Binder substitutions at the surface of SufE

The target was the cysteine desulfuration protein SufE from Alphaproteobacteria.

Target sequence: MRSIEDYMASLADRLGPGCGSGGPVIALMEMAGELPEMDPALKTEDALFHGCQSRVWLTLGFDPDARTVRVIADSDARIMRGLLSIAVNLYDGRSADEVASIPPDRLREAGMIELLAPSRANGFYRLLKHIHGYGAALAAERAELS

Starting minibinder sequence: PPDFVKLIQMYSDLNEDDKADVRIAIRRVIKELKSSKDSEEQRIFYKMLSKLAEDEGDEELEKILESKEFKEFKKIVESQ

Predicted structure:
């Protein structure tokens, strides 16, 4: 698992002001190919995440054997798939405590969201807050039982 | 090839939400190329964007072509 600091640095390089002509949108389109296709059986109405302009499916879970949060996501829009790749890289396969320690503000501090379309940015932050909240709630439950 | 070639070539296959984001990137490329000394890239981008707008019949692309930023860019290309 790449450290969150290493991932954020690599992300800033791909999406920051220093990227080449065509800007962060080309990088997001390329990152869309890095997101695994979601099993069609998981693309149910119950999995729809309401709060993004594009259609987004999101499944959150906990793997009891690995003790990690699972984040499975997909979209019918390529830019959104690129953004979902970021969300998966931030949160999937991490412990509940690790997810809780990564508030969406860490992405904002990298400066990359301000370069995206404002309508996409708001929806993306809502999705990140949702995932972060899931992990934080799990972390709080475990602390209560200790 | 320049990154804007990919940007323009992908436009037709995108849904509207993705097109909106690509149009933002197109406006950024216009600004970057206006200050560029690369006349060849300026000419290539001008031809490709103009053809895309013509082929798509897309009102939002036409707004880009009618913008002050694009008109200034057009004058630079036409002075070559």
């Amino acid at each position: 698992m790449r450290s969150i600091e290493d991932y954020m640095a690599s992300l800033a390089d791909r999406l920051g002001p220093g990227c080449g002509s065509g800007g962060p949108v080309i990088a997001l389109m390329e990152m869309a190919g890095e997101l695994p296709e979601m099993d069609p059986a998981l693309k149910t109405e119950d999995a729809l995440f309401h709060g993004c302009q594009s259609r987004v499916w999101l499944t959150l879970g906990f793997d009891p054997d690995a003790r990690t949060v699972r984040v499975i996501a997909d979209s019918d829009a390529r830019i959104m798939r690129g953004l979902l790749s970021i969300a998966v890289n931030l949160y999937d396969g991490r412990s509940a405590d690790e997810v809780a320690s990564i508030p969406p503000d860490r992405l904002r501090e990298a400066g990359m969201i301000e370069l995206l379309a404002p309508s996409r940015a708001n929806g993306f932050y809502r999705l990140l807050k949702h995932i972060h909240g899931y992990g934080a709630a799990l972390a709080a439950e475990r602390a209560e039982l200790s | 090839p320049p990154d804007f070639v990919k940007l323009i070539q992908m436009y037709s296959d995108l849904n509207e939400d993705d097109k909106a984001d690509v149009r933002i990137a197109i406006r950024r490329v216009i600004k970057e190329l206006k200050s560029s000394k690369d006349s060849e890239e300026q000419r290539i981008f001008y031809k490709m964007l103009s053809k895309l707008a013509e082929d798509e019949g897309d009102e939002e692309l036409e707004k880009i072509l009618e913008s002050k930023e694009f008109k200034e860019f057009k004058k630079i290309v036409e002075s070559q």

All structures and effects on binding were computed, and none was tested by experiment.

1. Against the starting design, which served as the template, the variant with phenylalanine in place of Arg28 and serine in place of Glu32 lost on predicted affinity. In the binder's second helix, Glu32 had hydrogen-bonded to target Ser21, while Arg28 had no steady partner. Serine may have been too short to keep that bond, but the variant could not be placed reliably on the target.

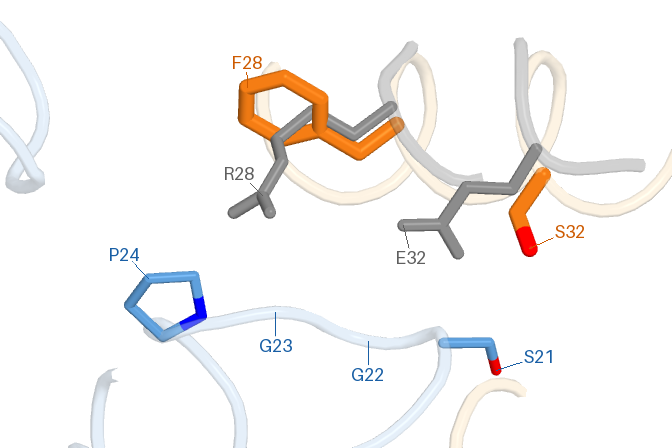
Serine in place of Glu32 and phenylalanine in place of Arg28 near target Ser21 to Pro24, with old side chains gray, new ones orange and target residues blue. Dashes in these pictures mark polar contacts in a single prediction; the discussion ignores those that don't recur across predictions.

2. With tryptophan in place of Asn15, methionine in place of Asp18 and isoleucine in place of Val22, predicted affinity fell steeply. Binder Asp18, in the second helix, had hydrogen-bonded to the backbone of target Arg78 and Ile79 and formed a salt bridge with target Arg120; the other replaced residues only grazed the surface. No dependable pose emerged, but loss of the carboxylate was a likely cause.

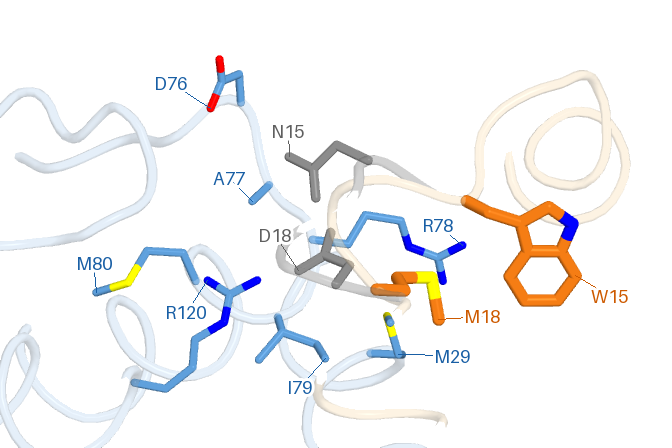
Methionine in place of Asp18 and tryptophan in place of Asn15, laid onto the template's pose near target Ala77, Arg78, Ile79 and Arg120.

3. The computed verdict on serine in place of Asp21, leucine in place of Arg28 and methionine in place of Glu32 was much worse binding. The substitutions removed the acid that paired with target Arg120 and the one that bonded to target Ser21. The binding mode became uncertain, perhaps because the second helix had lost polar anchors at well-separated points.

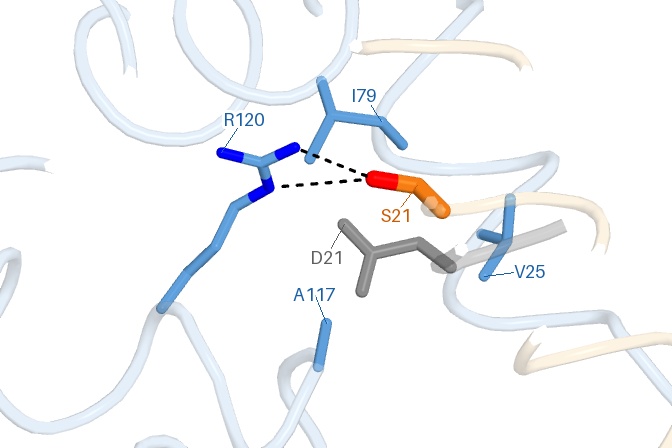
Serine in place of Asp21, with target Val25, Ile79, Ala117 and Arg120.

4. Phenylalanine in place of Ile24, arginine in place of Ala25 and glutamine in place of Arg28 appeared to leave modelled binding about the same. The new ring lay against target Leu116, Ala117 and Pro118, and the arginine bonded to the backbone of target Ser21. Among other shifts, binder Glu32 lost its bond to that serine. Gains and losses may have cancelled, and the template was kept.

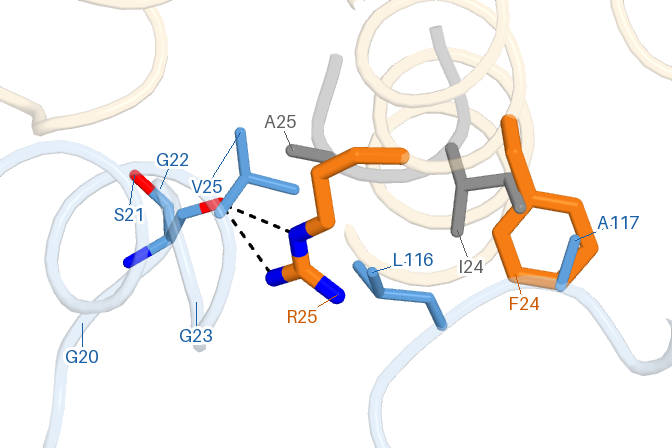
Arginine in place of Ala25 and phenylalanine in place of Ile24, with target Ser21, Val25, Leu116 and Ala117.

5. Predicted binding with asparagine in place of Asp3, valine in place of Asn15 and leucine in place of Ile24 was better than the template's. In the binder's first helix, Asn3 kept contact with target Ile26 and added a hydrogen bond to the backbone of target Cys19. The loop valine settled against target Ala77 and the leucine against target Leu116, pairing nonpolar surfaces. Binder Asp17, Asp21 and Arg28 also gained bonds to the target's backbone. The credit could not be divided, and the whole variant became the template.

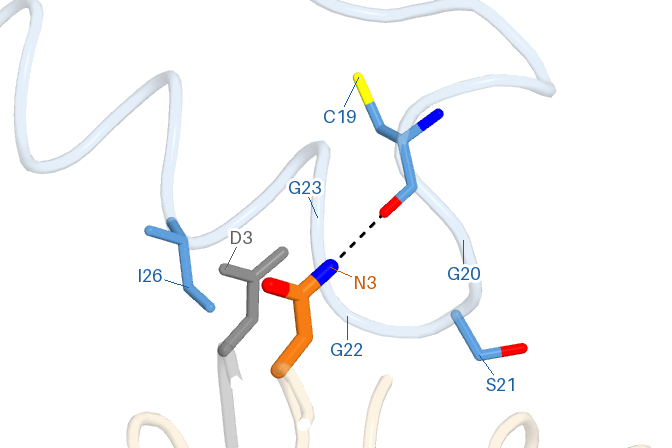
Asparagine in place of Asp3, with target Cys19 to Gly23 and Ile26.

6. Introduced into the binder, arginine in place of Lys6 and proline in place of Ser12 gave an improved predicted affinity. Both lay in the first helix. The arginine rested on target Ile26, as the lysine had, and added a salt bridge to target Glu30, whereas position 12 made no lasting contact before or after. The bridge was the plausible explanation, although an indirect effect of proline could not be excluded. Both were carried forward.

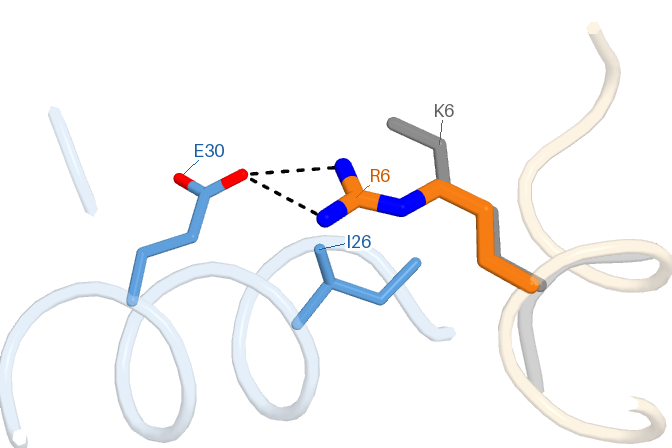
Arginine in place of Lys6, with target Ile26 and Glu30.

7. Against the template, the variant with asparagine in place of Leu7 lost heavily on predicted affinity. This first-helix leucine had covered target Val25 and Ile26, and without it no trustworthy pose was found. Asparagine is similar in size but polar, and those aliphatic side chains presumably offered its amide nothing to replace hydrogen bonds with water.

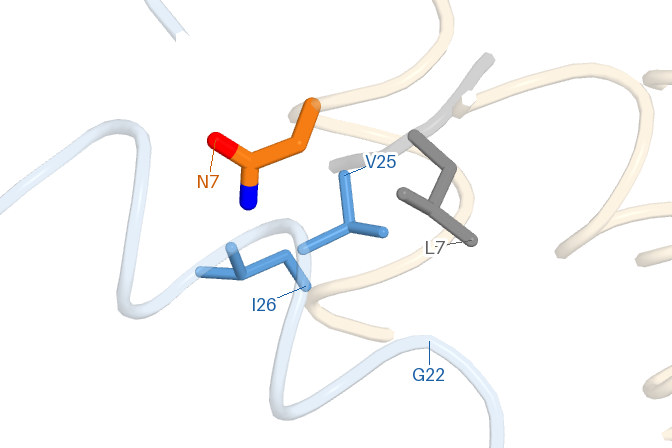
Asparagine in place of Leu7, laid onto the template's pose near target Gly22, Val25 and Ile26.

8. With tryptophan in place of Asn3, valine in place of Leu7 and glutamine in place of Glu32, expected affinity dropped sharply. Binder Asn3 had bonded to the backbone of target Cys19 and Ser21, a role that a bulky indole would struggle to fill. Valine also offered less reach toward target Val25 and Ile26, and glutamine altered another partner of target Ser21. The pose was too uncertain to separate these effects.

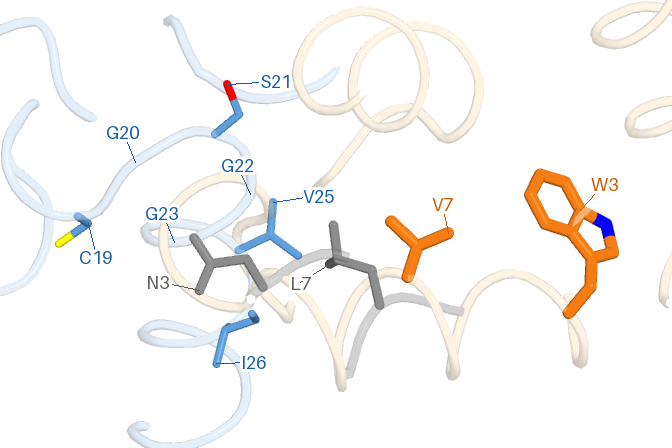
Tryptophan in place of Asn3 and valine in place of Leu7, laid onto the template's pose near target Cys19, Ser21, Val25 and Ile26.

9. The computed verdict on alanine in place of Met10 was improved binding. Both side chains met target Met29 from the first helix, and the only other change was that binder Asn3 drew away from target Ile26. The contacts did not explain the gain, though alanine may have spared the cost of ordering a flexible chain. This variant became the template.

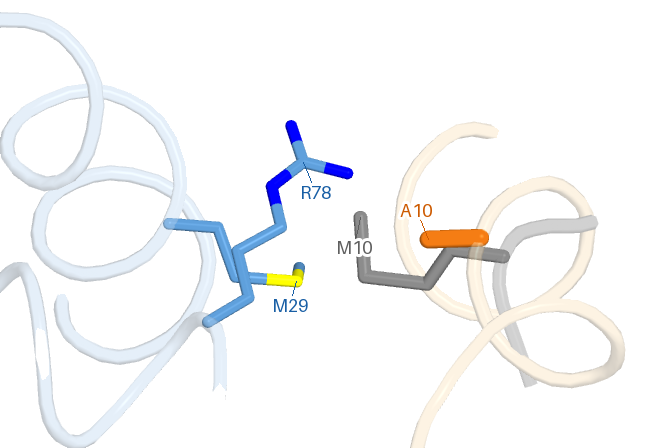
Alanine in place of Met10, with target Met29 and Arg78.

10. Threonine in place of Asp21 appeared to impair modelled binding. The aspartate had formed a salt bridge with target Arg120 and a hydrogen bond to the backbone of target Ala117. Threonine still hydrogen-bonded to the arginine and leaned on target Val25 and Ile79, while binder Arg28 lost its packing against target Leu115. A neutral hydroxyl and added nonpolar contact seemed insufficient to replace the charge.

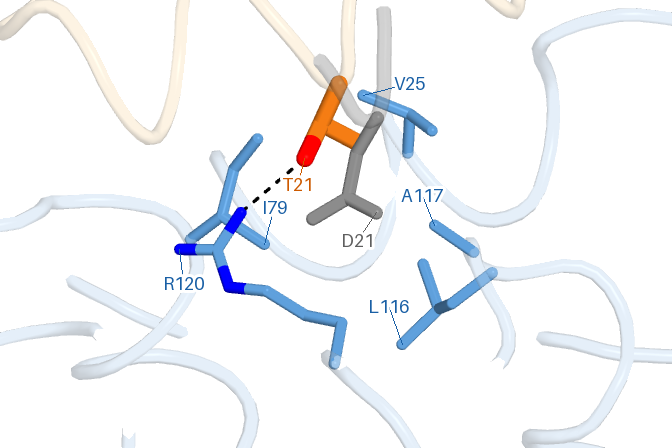
Threonine in place of Asp21, with target Val25, Ile79, Ala117 and Arg120.

11. Predicted binding with tryptophan in place of Asp18 and lysine in place of Arg28 was far worse than the template's. An indole could not be expected to reproduce the aspartate's bonds to the backbone of target Arg78 and Ile79 or its pairing with target Arg120. Binder Arg28 had bonded to the backbone of target Leu115, so its removal may also have mattered. The complex could not be modelled with confidence.

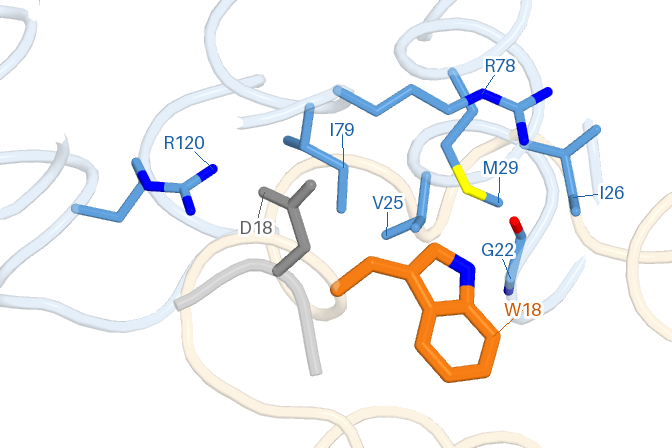
Tryptophan in place of Asp18, laid onto the template's pose near target Met29, Arg78, Ile79 and Arg120.

12. With aspartate in place of both Asn3 and Glu32, predicted affinity slipped. Binder position 3 exchanged its bonds to the backbone of target Cys19 and Ser21 for a bond to that of target Gly23, possibly because aspartate lacks the amide's hydrogen-bond donor. The shorter acid at position 32 still bonded to target Ser21 but no longer packed against it. Either change could have contributed.

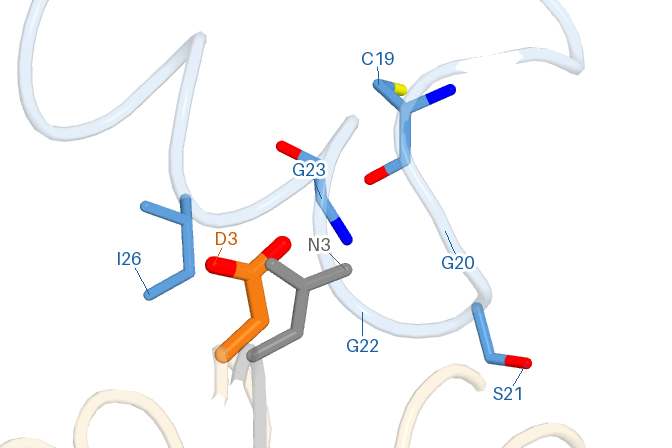
Aspartate in place of Asn3, with target Cys19 to Gly23 and Ile26.

13. The computed verdict on glutamine in place of Arg6 and phenylalanine in place of both Leu7 and Leu14 was worse binding. The rings kept the leucines' contacts, and reached target Gly22 from position 7 and target Ile79 from loop position 14. However, the salt bridge to target Glu30 vanished, and binder Asn3, Ala10 and Asp21 each gave up some contact. The extra aromatic surface apparently did not repay these losses.

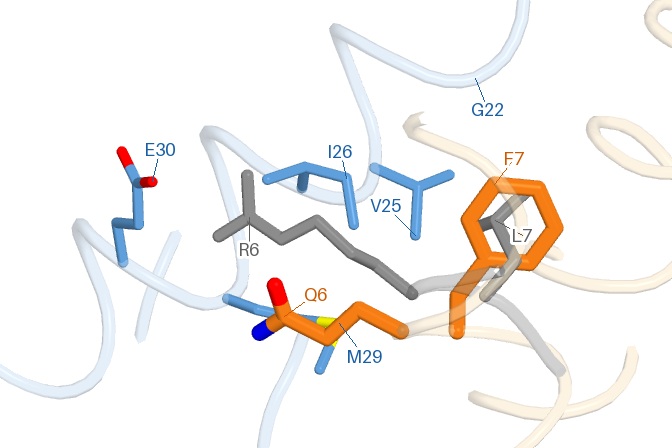
Phenylalanine in place of Leu7 and glutamine in place of Arg6, with target Val25, Ile26, Met29 and Glu30.

14. Aspartate in place of Asn3 and threonine in place of Asp21 appeared to impair modelled binding severely. The new aspartate again bonded to the backbone of target Gly23 instead of Cys19 and Ser21, and the threonine again lacked the salt bridge to target Arg120. Threonine alone had cost less in variant 10, which suggested that the amide at position 3 had value of its own.

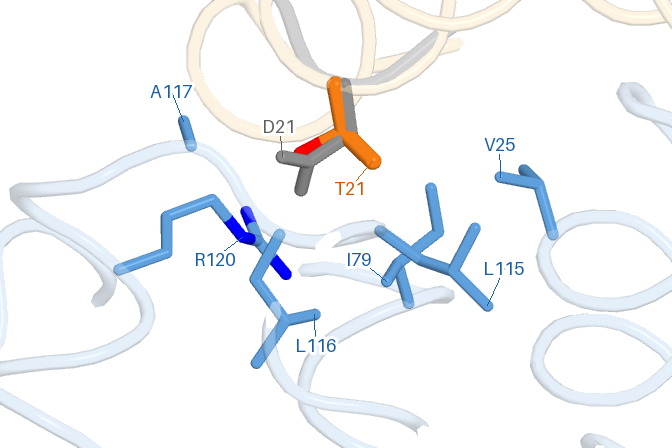
Threonine in place of Asp21, with target Ile79, Leu115, Leu116, Ala117 and Arg120.

15. Predicted binding with methionine in place of Leu7, arginine in place of Leu24 and glutamine in place of Glu32 was much poorer than the template's. Methionine touched target Ile26 but no longer Val25, and binder Asn3 lost its bond to target Ser21. The new arginine and glutamine kept their predecessors' contacts, although the arginine brought a charge beside nonpolar target Leu116 and Ala117. That mismatch or the disturbed first-helix packing could have been responsible.

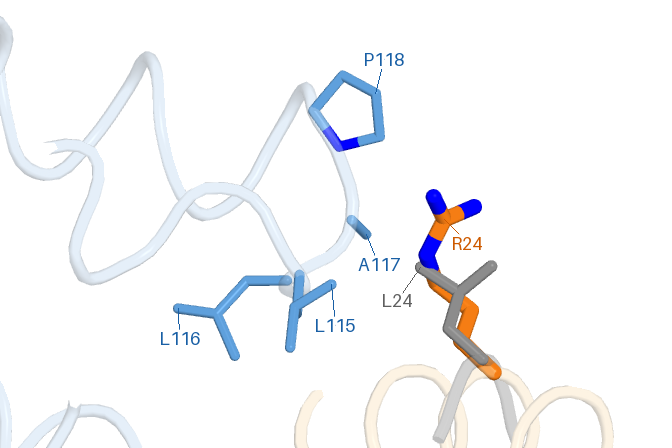
Arginine in place of Leu24, with target Leu115 to Pro118.

16. Introduced into the binder, glutamate in place of Asp18, glutamine in place of Val29 and histidine in place of Glu32 gave a badly compromised predicted affinity. No convincing pose remained. Glutamate preserved the charge at position 18, but its extra methylene may have misaligned the carboxylate with the target's backbone. Binder Val29 and Glu32 had both lain against target Ser21, however, so the loss could also have arisen there.

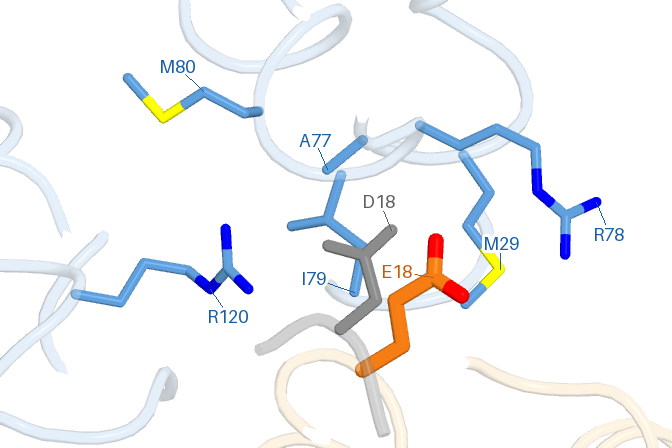
Glutamate in place of Asp18, with target Ala77, Arg78, Ile79 and Arg120.

17. Against the template, the variant with lysine in place of both Arg6 and Arg28 and methionine in place of Ala10 lost on predicted affinity. Binder Lys6 made no salt bridge to target Glu30, and binder Lys28 left target Leu115 and merely brushed target Ser21. Arginine's longer reach may have suited both sites, but restoring methionine also reversed the gain of variant 9, so the lysines' share was unclear.

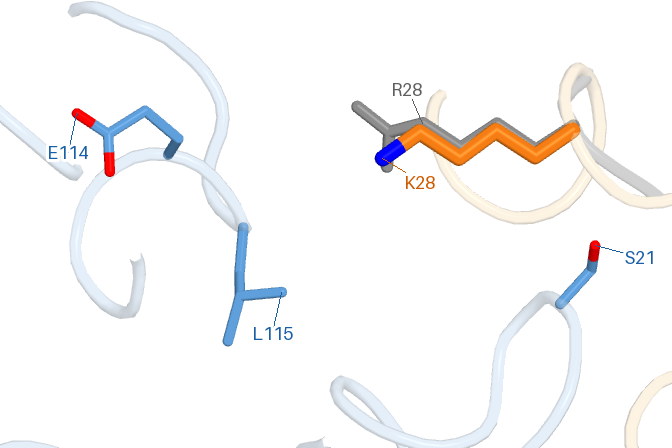
Lysine in place of Arg28, with target Ser21, Glu114 and Leu115.

The best design overall was variant 9, which carried Asn3, Arg6, Ala10, Pro12, Val15 and Leu24. It was predicted to bind far better than the starting design, and its interface was modelled with confidence.

Final sequence: PPNFVRLIQAYPDLVEDDKADVRLAIRRVIKELKSSKDSEEQRIFYKMLSKLAEDEGDEELEKILESKEFKEFKKIVESQ

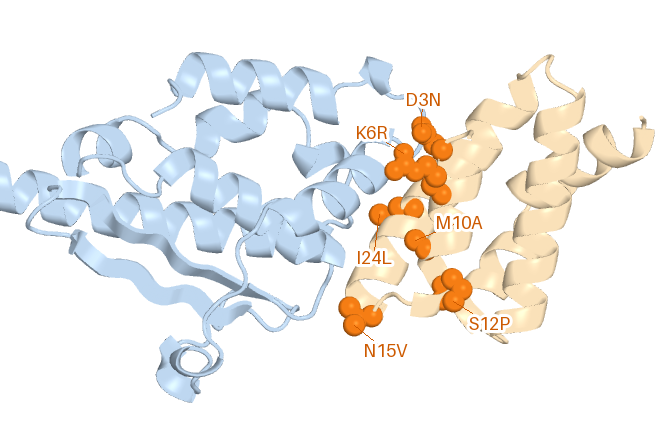
The whole final complex, with the target pale blue, the binder pale orange and the side chains that differ from the start as orange spheres.

The predictions favored a binder with short acidic side chains directed at target Arg120. Binder Asp18 also engaged the backbone of target Arg78 and Ile79, and binder Asp21 that of target Ala117, while the unvaried binder Asp17 held target Ser54. On the binder's first helix, they favored an amide at position 3 for the backbone of target Cys19 and Ser21, arginine at 6 for target Glu30, leucine at 7 for target Val25 and Ile26, and a small alanine at 10 beside target Met29. The preferred design also set aliphatic residues at 14, 15 and 24 against target Met29, Ala77 and Leu116 respectively, with arginine at 28 reaching target Leu115 and glutamate at 32 reaching target Ser21.

The clearest choices to avoid, judging from single substitutions, were polar asparagine at binder position 7, neutral threonine at 21 and the longer methionine at 10. Aspartate at 3 was disfavored as well. Every variant that altered binder Asp18 or Glu32 was predicted to bind less well, far less for Asp18, although those substitutions always came with others.